Mutating a minibinder against an IgGFc-binding protein N-terminal domain-containing protein

The target was the IgGFc-binding protein N-terminal domain-containing protein of Amphimedon queenslandica.

Target sequence: MFFSRRQYLYPDMIFSCNGSVTKWIFGAVDQKNNQDALVEFQIWRKQGQESNIYNKVSSSSMSFNNITMISTNYYQYTPQIPLQFREGDVFGAYIPATSLSSFVLYEQRQSGPTNVFVYSDNALSVIAEESLDFNANNFPLVAAEISK

Starting minibinder: MPRKVRLDEEHEFDPAMPRSDGRFESYTVRVTITRDDDGDVDVDARVFDDDGDEVDDIDVVAEQLDDDSVLFIFTDDDGIPLFFLRVEIER

Backbone model:
Amino acid sequence: MFFSRRQYLYPDMIFSCNGSVTKWIFGAVDQKNNQDALVEFQIWRKQGQESNIYNKVSSSSMSFNNITMISTNYYQYTPQIPLQFREGDVFGAYIPATSLSSFVLYEQRQSGPTNVFVYSDNALSVIAEESLDFNANNFPLVAAEISK
Amino acid sequence: MPRKVRLDEEHEFDPAMPRSDGRFESYTVRVTITRDDDGDVDVDARVFDDDGDEVDDIDVVAEQLDDDSVLFIFTDDDGIPLFFLRVEIER
Repeated sequence: MFFSRRQYLYPDMIFSCNGSVTKWIFGAVDQKNNQDALVEFQIWRKQGQESNIYNKVSSSSMSFNNITMISTNYYQYTPQIPLQFREGDVFGAYIPATSLSSFVLYEQRQSGPTNVFVYSDNALSVIAEESLDFNANNFPLVAAEISK
Repeated sequence: MPRKVRLDEEHEFDPAMPRSDGRFESYTVRVTITRDDDGDVDVDARVFDDDGDEVDDIDVVAEQLDDDSVLFIFTDDDGIPLFFLRVEIER
């Protein structure tokens, strides 16, 4: 699902309230042999209600060194600083070039586009929606524990 | 770190769960764990939306992992996992 050097944006994965992420909970494949794999989970916000431009407002960089298995194929990560979000903010993710495989599990839930991406050597901090390549098919298995 | 819970007390958690349209819907989960005279764990978990109404389209199953740990698994009507909550029982 997640491929290296891709900045993903999920316009349909919208937070329904204001708050902060205190833990990420996510599905992942077993990573016994991929200790250097990294992923950045991100929160993005439109510059305005009518805007097609998103700004990254917060993020967590995670490696398999610092996530905890809570069940088979499910992991948690506690950011040292909770990630702030507002209603309307959306999920994004970046996989750096040094990661060899996508580890986040996904489910196909809808017939329409659910994600977009762009190739980038670095995580982005601003994205124009029309600059993204379409790759509709899947929602990542990502949930959060939050503080409202 | 797992959240610690005390027996016979209600504890509250606030998950954001991805629903079928992709949105992260926020909920309040109220958990009570009790232990009977035989030492068996009995759990109660109730899920409420932001309006304070108890939801009926999220199923909760609890699995005791060991004497001091419980895993709550939250699924939608289709059996798709929405959230996982691991707690440690404070002794």

Every structure and outcome here was computed, and none was checked by experiment.

Trial 1. We began with p.Phe13Leu/p.Tyr27Phe. The binder's Phe13, on a strand, only grazed target Glu145, and its loop residue Tyr27 only grazed target Lys148. The variant scored far below the starting design, which we kept. No reliable pose emerged, and such faint contacts did not explain why; perhaps one of these residues supported the binder's own fold.

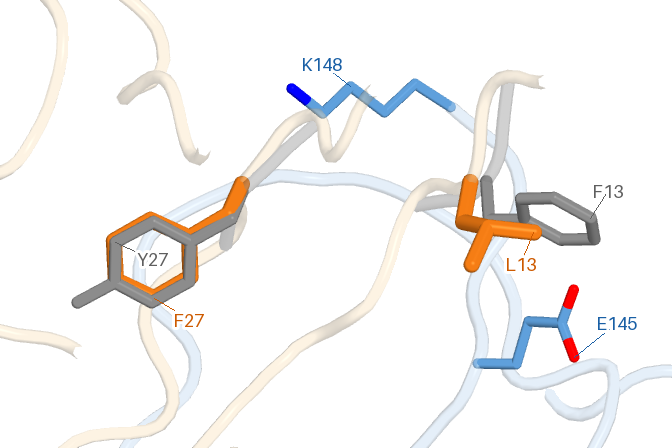
Mutations p.Phe13Leu/p.Tyr27Phe near target Glu145 and Lys148, with old side chains gray, new ones orange and target residues blue. Each close-up shows one of several predicted models, with close polar atoms joined by dashes; some don't hold up in repeat predictions, and the text doesn't count them.

Trial 2. Next came p.Asp14Thr/p.Arg23Trp. Binder Asp14, in a loop, shared a backbone hydrogen bond with target Ile146 and lay against Ile146 and Lys148. Binder Arg23, on a strand, bonded backbone to backbone with target Asp12 and rested on Ile14. The pair was predicted to weaken binding and was dropped. Thr14 lost Lys148, Trp23 lost the Asp12 bond, and neighboring packing shifted. Either mutation could have been responsible.

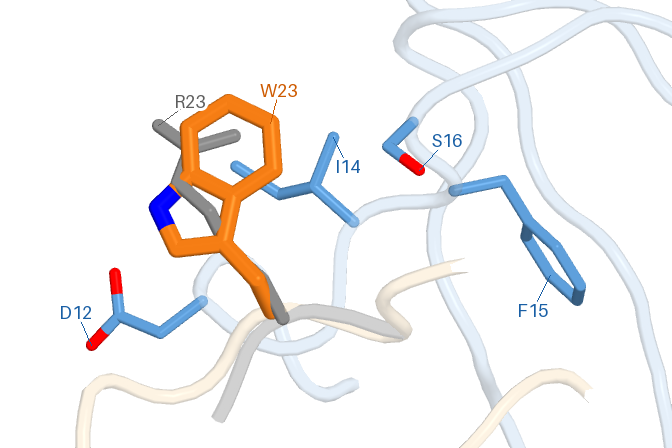
Mutation p.Arg23Trp with target Asp12, Ile14, Phe15 and Ser16.

Trial 3. With p.Ile80Asn, we replaced a binder loop residue that leaned on target Glu107. This scored above the starting design and became the best design so far. Asn80 merely brushed target Gln108 and Arg109, while binder Pro81 gained packing against target Leu141. A small amide probably suited these polar surroundings better than a hydrocarbon did.

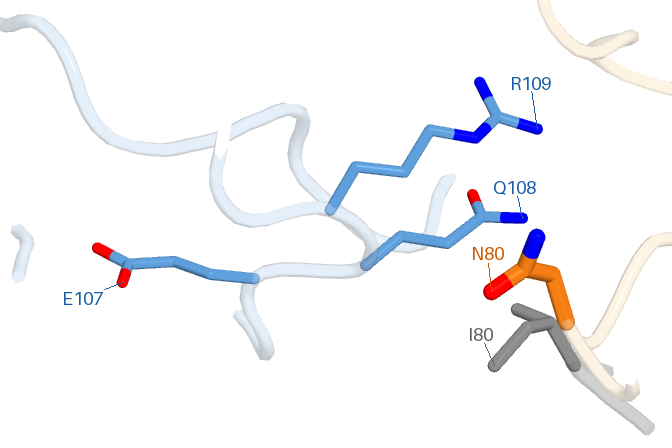
Mutation p.Ile80Asn with target Glu107, Gln108 and Arg109.

Trial 4. On that background we tried p.Glu25Phe, at a strand position that scarcely reached target Ser16. Binding was predicted to weaken sharply, so Glu25 stayed. Phe25 made the same faint contact, leaving the size of the drop unexplained.

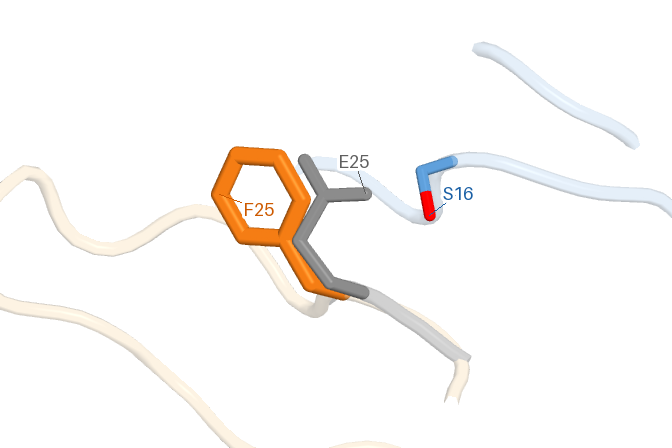
Mutation p.Glu25Phe beside target Ser16.

Trial 5. Then p.Arg23Ala shortened the binder residue that bonded to the backbone of target Asp12 and rested on Ile14. It scored below the best design so far and was set aside. Ala23 kept the bond but lost the packing, the reverse of Trp23. Arginine may have been long enough to reach Ile14 yet flexible enough to leave the backbone in place.

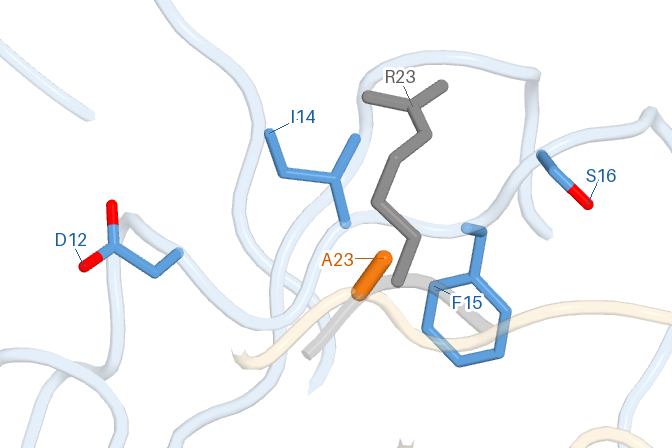
Mutation p.Arg23Ala with target Asp12, Ile14, Phe15 and Ser16.

Trial 6. In p.Arg19His, the original strand residue had a backbone hydrogen bond to target Arg109. The prediction was for weaker binding, and we retained arginine. His19 lacked that bond and only skimmed target Phe139, suggesting that a new side chain could disturb even a contact made by the main chain.

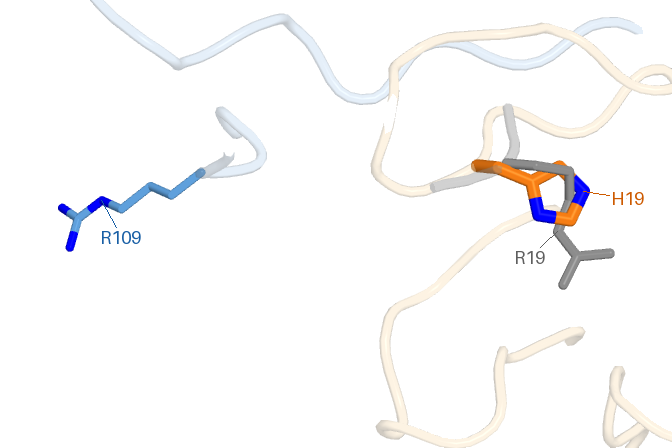
Mutation p.Arg19His near target Arg109.

Trial 7. One residue along, p.Ser20Asn changed a loop serine in light contact with target Arg109. This variant fell below the best design so far and was discarded. Asn20 touched Arg109 just as lightly, but binder Phe24 lost target Ile14 and binder Pro81 lost target Leu141. The larger residue may have nudged the binder out of position.

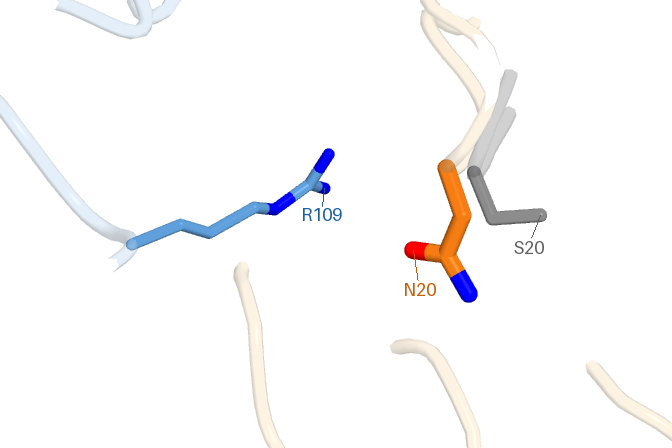
Mutation p.Ser20Asn near target Arg109.

Trial 8. Two strand residues changed in p.Pro18Ala/p.Phe24Tyr. Binder Pro18 covered target Val142 and Ala143 and made a backbone hydrogen bond to Arg109. Binder Phe24 nestled among target Met13, Ile14, Phe15 and Phe91, with backbone bonds to Ile14 and Ser16. A large loss of predicted binding followed, and neither mutation was kept. The complex had no dependable pose. Losing proline's rigid ring or pushing a hydroxyl into a greasy site could each have caused that.

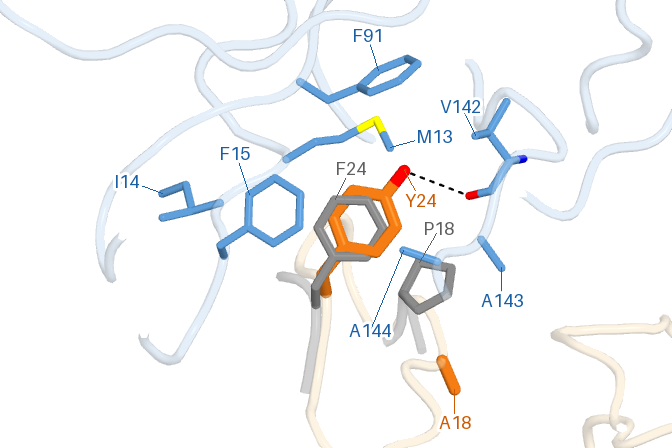
Mutations p.Pro18Ala/p.Phe24Tyr with target Met13, Ile14, Phe15, Phe91, Val142, Ala143 and Ala144.

Trial 9. We turned to p.Val31Ile/p.Phe84Val, both on strands. Binder Val31 had no lasting target contact, whereas Phe84 sat against target Ile25, Ile70 and Tyr74. Together they were predicted to strengthen binding, and both entered the best design so far. Ile31 remained uninvolved with the target, and Val84 kept Ile70 and Tyr74. Binder Leu71 now met target Ser71, although binder Met1 lost its bond to target Lys23 and Pro81 lost Leu141. The smaller valine may have let the binder settle differently, but Ile31 could have helped from within the fold.

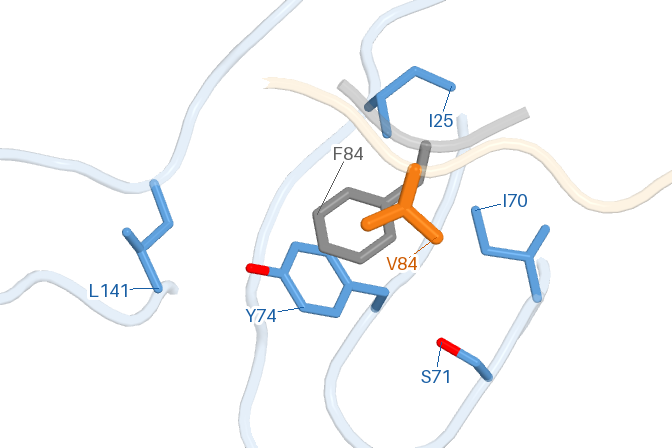
Mutation p.Phe84Val with target Ile25, Ile70, Ser71, Tyr74 and Leu141.

Trial 10. Mutation p.Leu71Ile altered the binder strand residue now resting on target Ser71. It scored about level with the best design so far, so leucine remained. Ile71 made the same contact, which apparently tolerated either branching pattern.

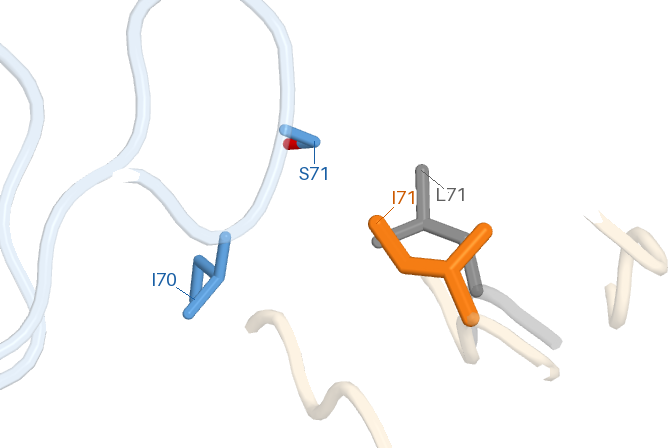
Mutation p.Leu71Ile with target Ile70 and Ser71.

Trial 11. In p.Asp21Asn/p.Arg23Trp, the binder's loop residue Asp21 had been on the fringe of target Asp12 and Pro113, while Arg23 had its Asp12 backbone bond and Ile14 packing. The result scored far below the best design so far and was abandoned. Asn21 held no steady contact. Trp23 lay against Ile14 and Ser16 but again lacked the Asp12 bond. That repeated loss cast suspicion on tryptophan, though it was never tested alone.

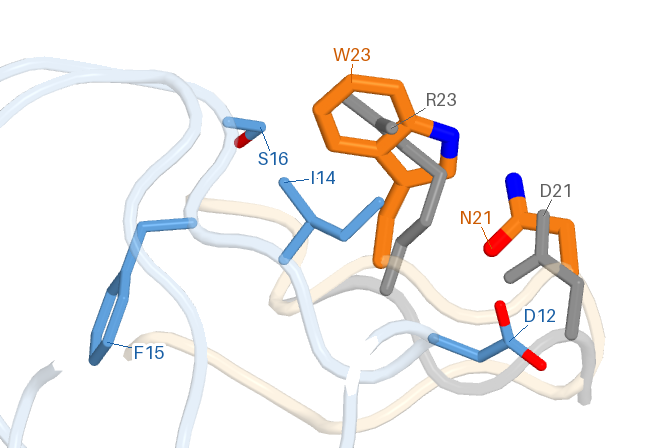
Mutations p.Asp21Asn/p.Arg23Trp with target Asp12, Ile14, Phe15 and Ser16.

Trial 12. Two loop aspartates changed in p.Asp14Asn/p.Asp50Glu. Binder Asp14 bonded to the backbone of target Ile146 and touched Ile146 and Lys148; binder Asp50 formed a salt bridge with Lys148. Predicted binding hardly moved, and we kept the aspartates. Asn14 held Ile146 but lost Lys148. Glu50 preserved the salt bridge and added a hydrogen bond to target Ser16, while binder Ser26 gained one to Lys148. The gains and losses may have cancelled.

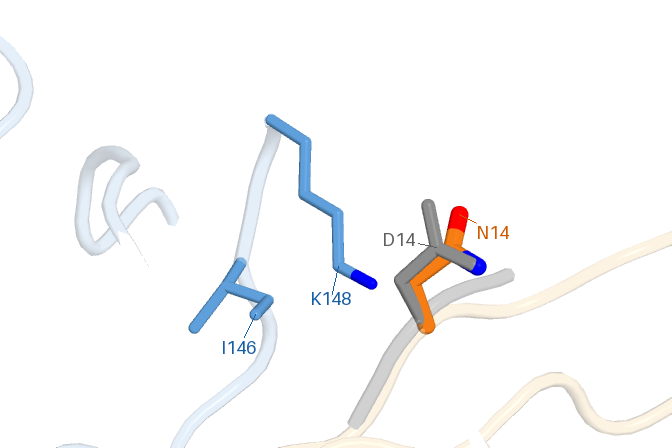
Mutation p.Asp14Asn with target Ile146 and Lys148.

Trial 13. With p.Ala16Leu, we enlarged a strand residue that paired with the backbone of target Ala144 and touched Ile146. It scored much the same as the best design so far and was not adopted. Leu16 kept both contacts and also reached target Phe15 and Phe85. There seemed to be room here, but filling it brought no evident benefit.

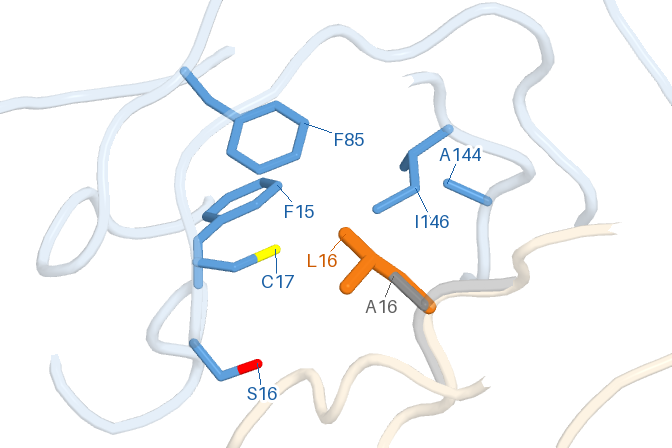
Mutation p.Ala16Leu with target Phe15, Ser16, Cys17, Phe85, Ala144 and Ile146.

Trial 14. Next was p.Phe13Met/p.Asn80Tyr. Binder Phe13 still only grazed target Glu145, and Asn80 by now lay against target Arg109. These mutations were predicted to weaken binding greatly and went no further. No trustworthy pose was found. Tyrosine may have crowded the loop, but both variants lacking Phe13 had lost their pose, so that residue was also a suspect.

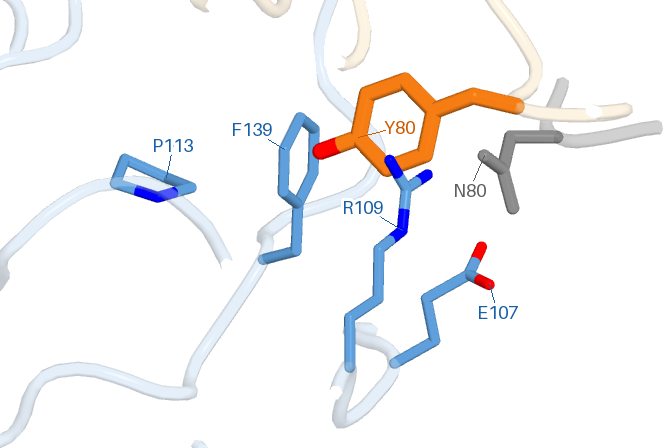
Mutation p.Asn80Tyr, laid onto the earlier design's pose, with target Glu107, Arg109, Pro113 and Phe139.

Trial 15. In p.Asp50Asn/p.Pro81Ala, binder Asp50 had supplied the salt bridge to target Lys148, and the loop residue Pro81 had skirted target Tyr74, Glu107, Arg109 and Leu141. The pair scored below the best design so far, which stood. Asn50 offered Lys148 only a hydrogen bond, Ala81 brushed only Tyr74, and binder Pro18 lost a contact with target Phe139. The missing charge, a looser loop or both could have accounted for the decline.

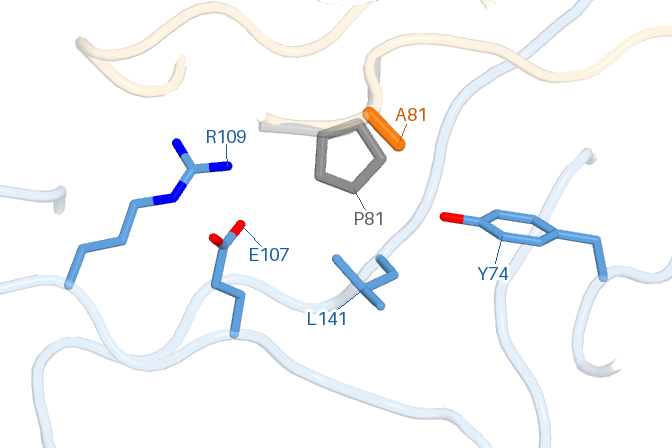
Mutation p.Pro81Ala with target Tyr74, Glu107, Arg109 and Leu141.

Trial 16. We combined p.Phe24His/p.Leu71Ile, changing the binder ring among target Met13, Ile14, Phe15 and Phe91 along with the leucine on target Ser71. Predicted binding weakened steeply, and we kept neither. His24 retained its backbone bonds but packed only against Met13 and Phe15, while Ile71 still met Ser71. Because Ile71 alone had been neutral, histidine was the likely cause, its polar ring perhaps ill suited to this hydrophobic site.

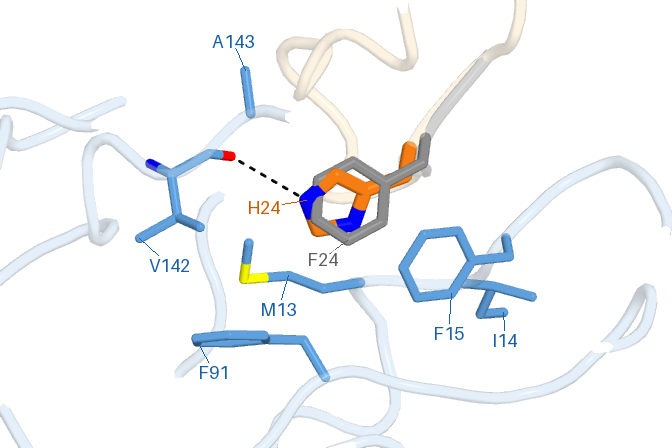
Mutation p.Phe24His with target Met13, Ile14, Phe15, Phe91, Val142 and Ala143.

Trial 17. In p.Phe24Leu/p.Leu85Arg, binder Phe24 again started in that hydrophobic site, while the strand residue Leu85 had no persistent target contact. The variant scored above the best design so far and replaced it. Leu24 packed against the same two residues as His24, suggesting that polarity, more than lost packing, had hurt histidine. Arg85 formed a salt bridge with target Glu145 as binder Arg3 lost its own, although it also approached the like charge of target Lys23. Binder Ser26 and Thr28 gained hydrogen bonds to target Ser16 and Lys148, respectively. Neither mutation could be credited alone.

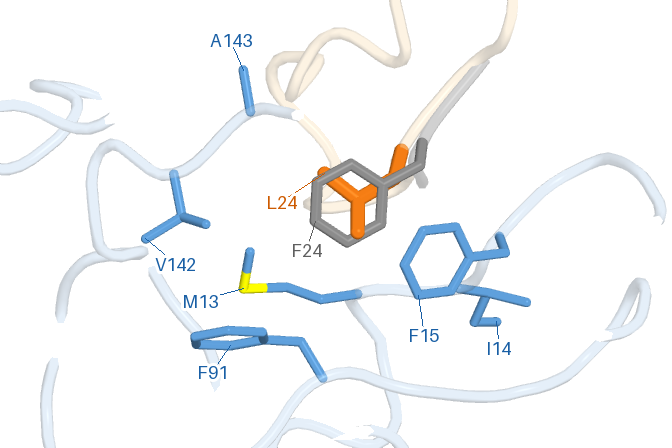
Mutation p.Phe24Leu with target Met13, Ile14, Phe15, Phe91, Val142 and Ala143.

That variant was the best overall. It carried p.Phe24Leu/p.Val31Ile/p.Ile80Asn/p.Phe84Val/p.Leu85Arg and scored far above the start, with a confidently predicted interface.

Final sequence: MPRKVRLDEEHEFDPAMPRSDGRLESYTVRITITRDDDGDVDVDARVFDDDGDEVDDIDVVAEQLDDDSVLFIFTDDDGNPLFVRRVEIER

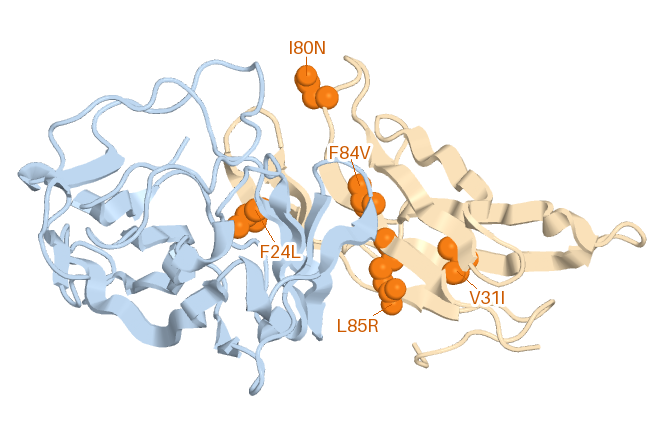
The final complex, with the target pale blue, the binder pale orange and side chains that differ from the start as orange spheres.

So what did this target want? The predictions favored backbone pairing along two stretches: binder Asp14 and Ala16 with target Ile146 and Ala144, and binder Arg23, Leu24 and Ser26 with target Asp12, Ile14 and Ser16. Around these they favored nonpolar packing, with binder Leu24 on target Met13 and Phe15, Pro18 on Val142 and Ala143, Phe83 on Ile25 and Ala143 through Glu145, and Val84 on Ile70 and Tyr74. Extra bulk at binder position 16 earned nothing, and position 71 accepted leucine or isoleucine.

The favored design also matched charges, setting binder Asp14 and Asp50 against target Lys148 and binder Arg85 against target Glu145, and it placed a small polar residue at position 80. The predictions argued against polar rings at binder position 24, an aromatic at 25, and alanine or probably tryptophan in place of Arg23. They also counseled leaving binder Arg19, Ser20 and, less certainly, Phe13 alone, however little of the target those residues touched.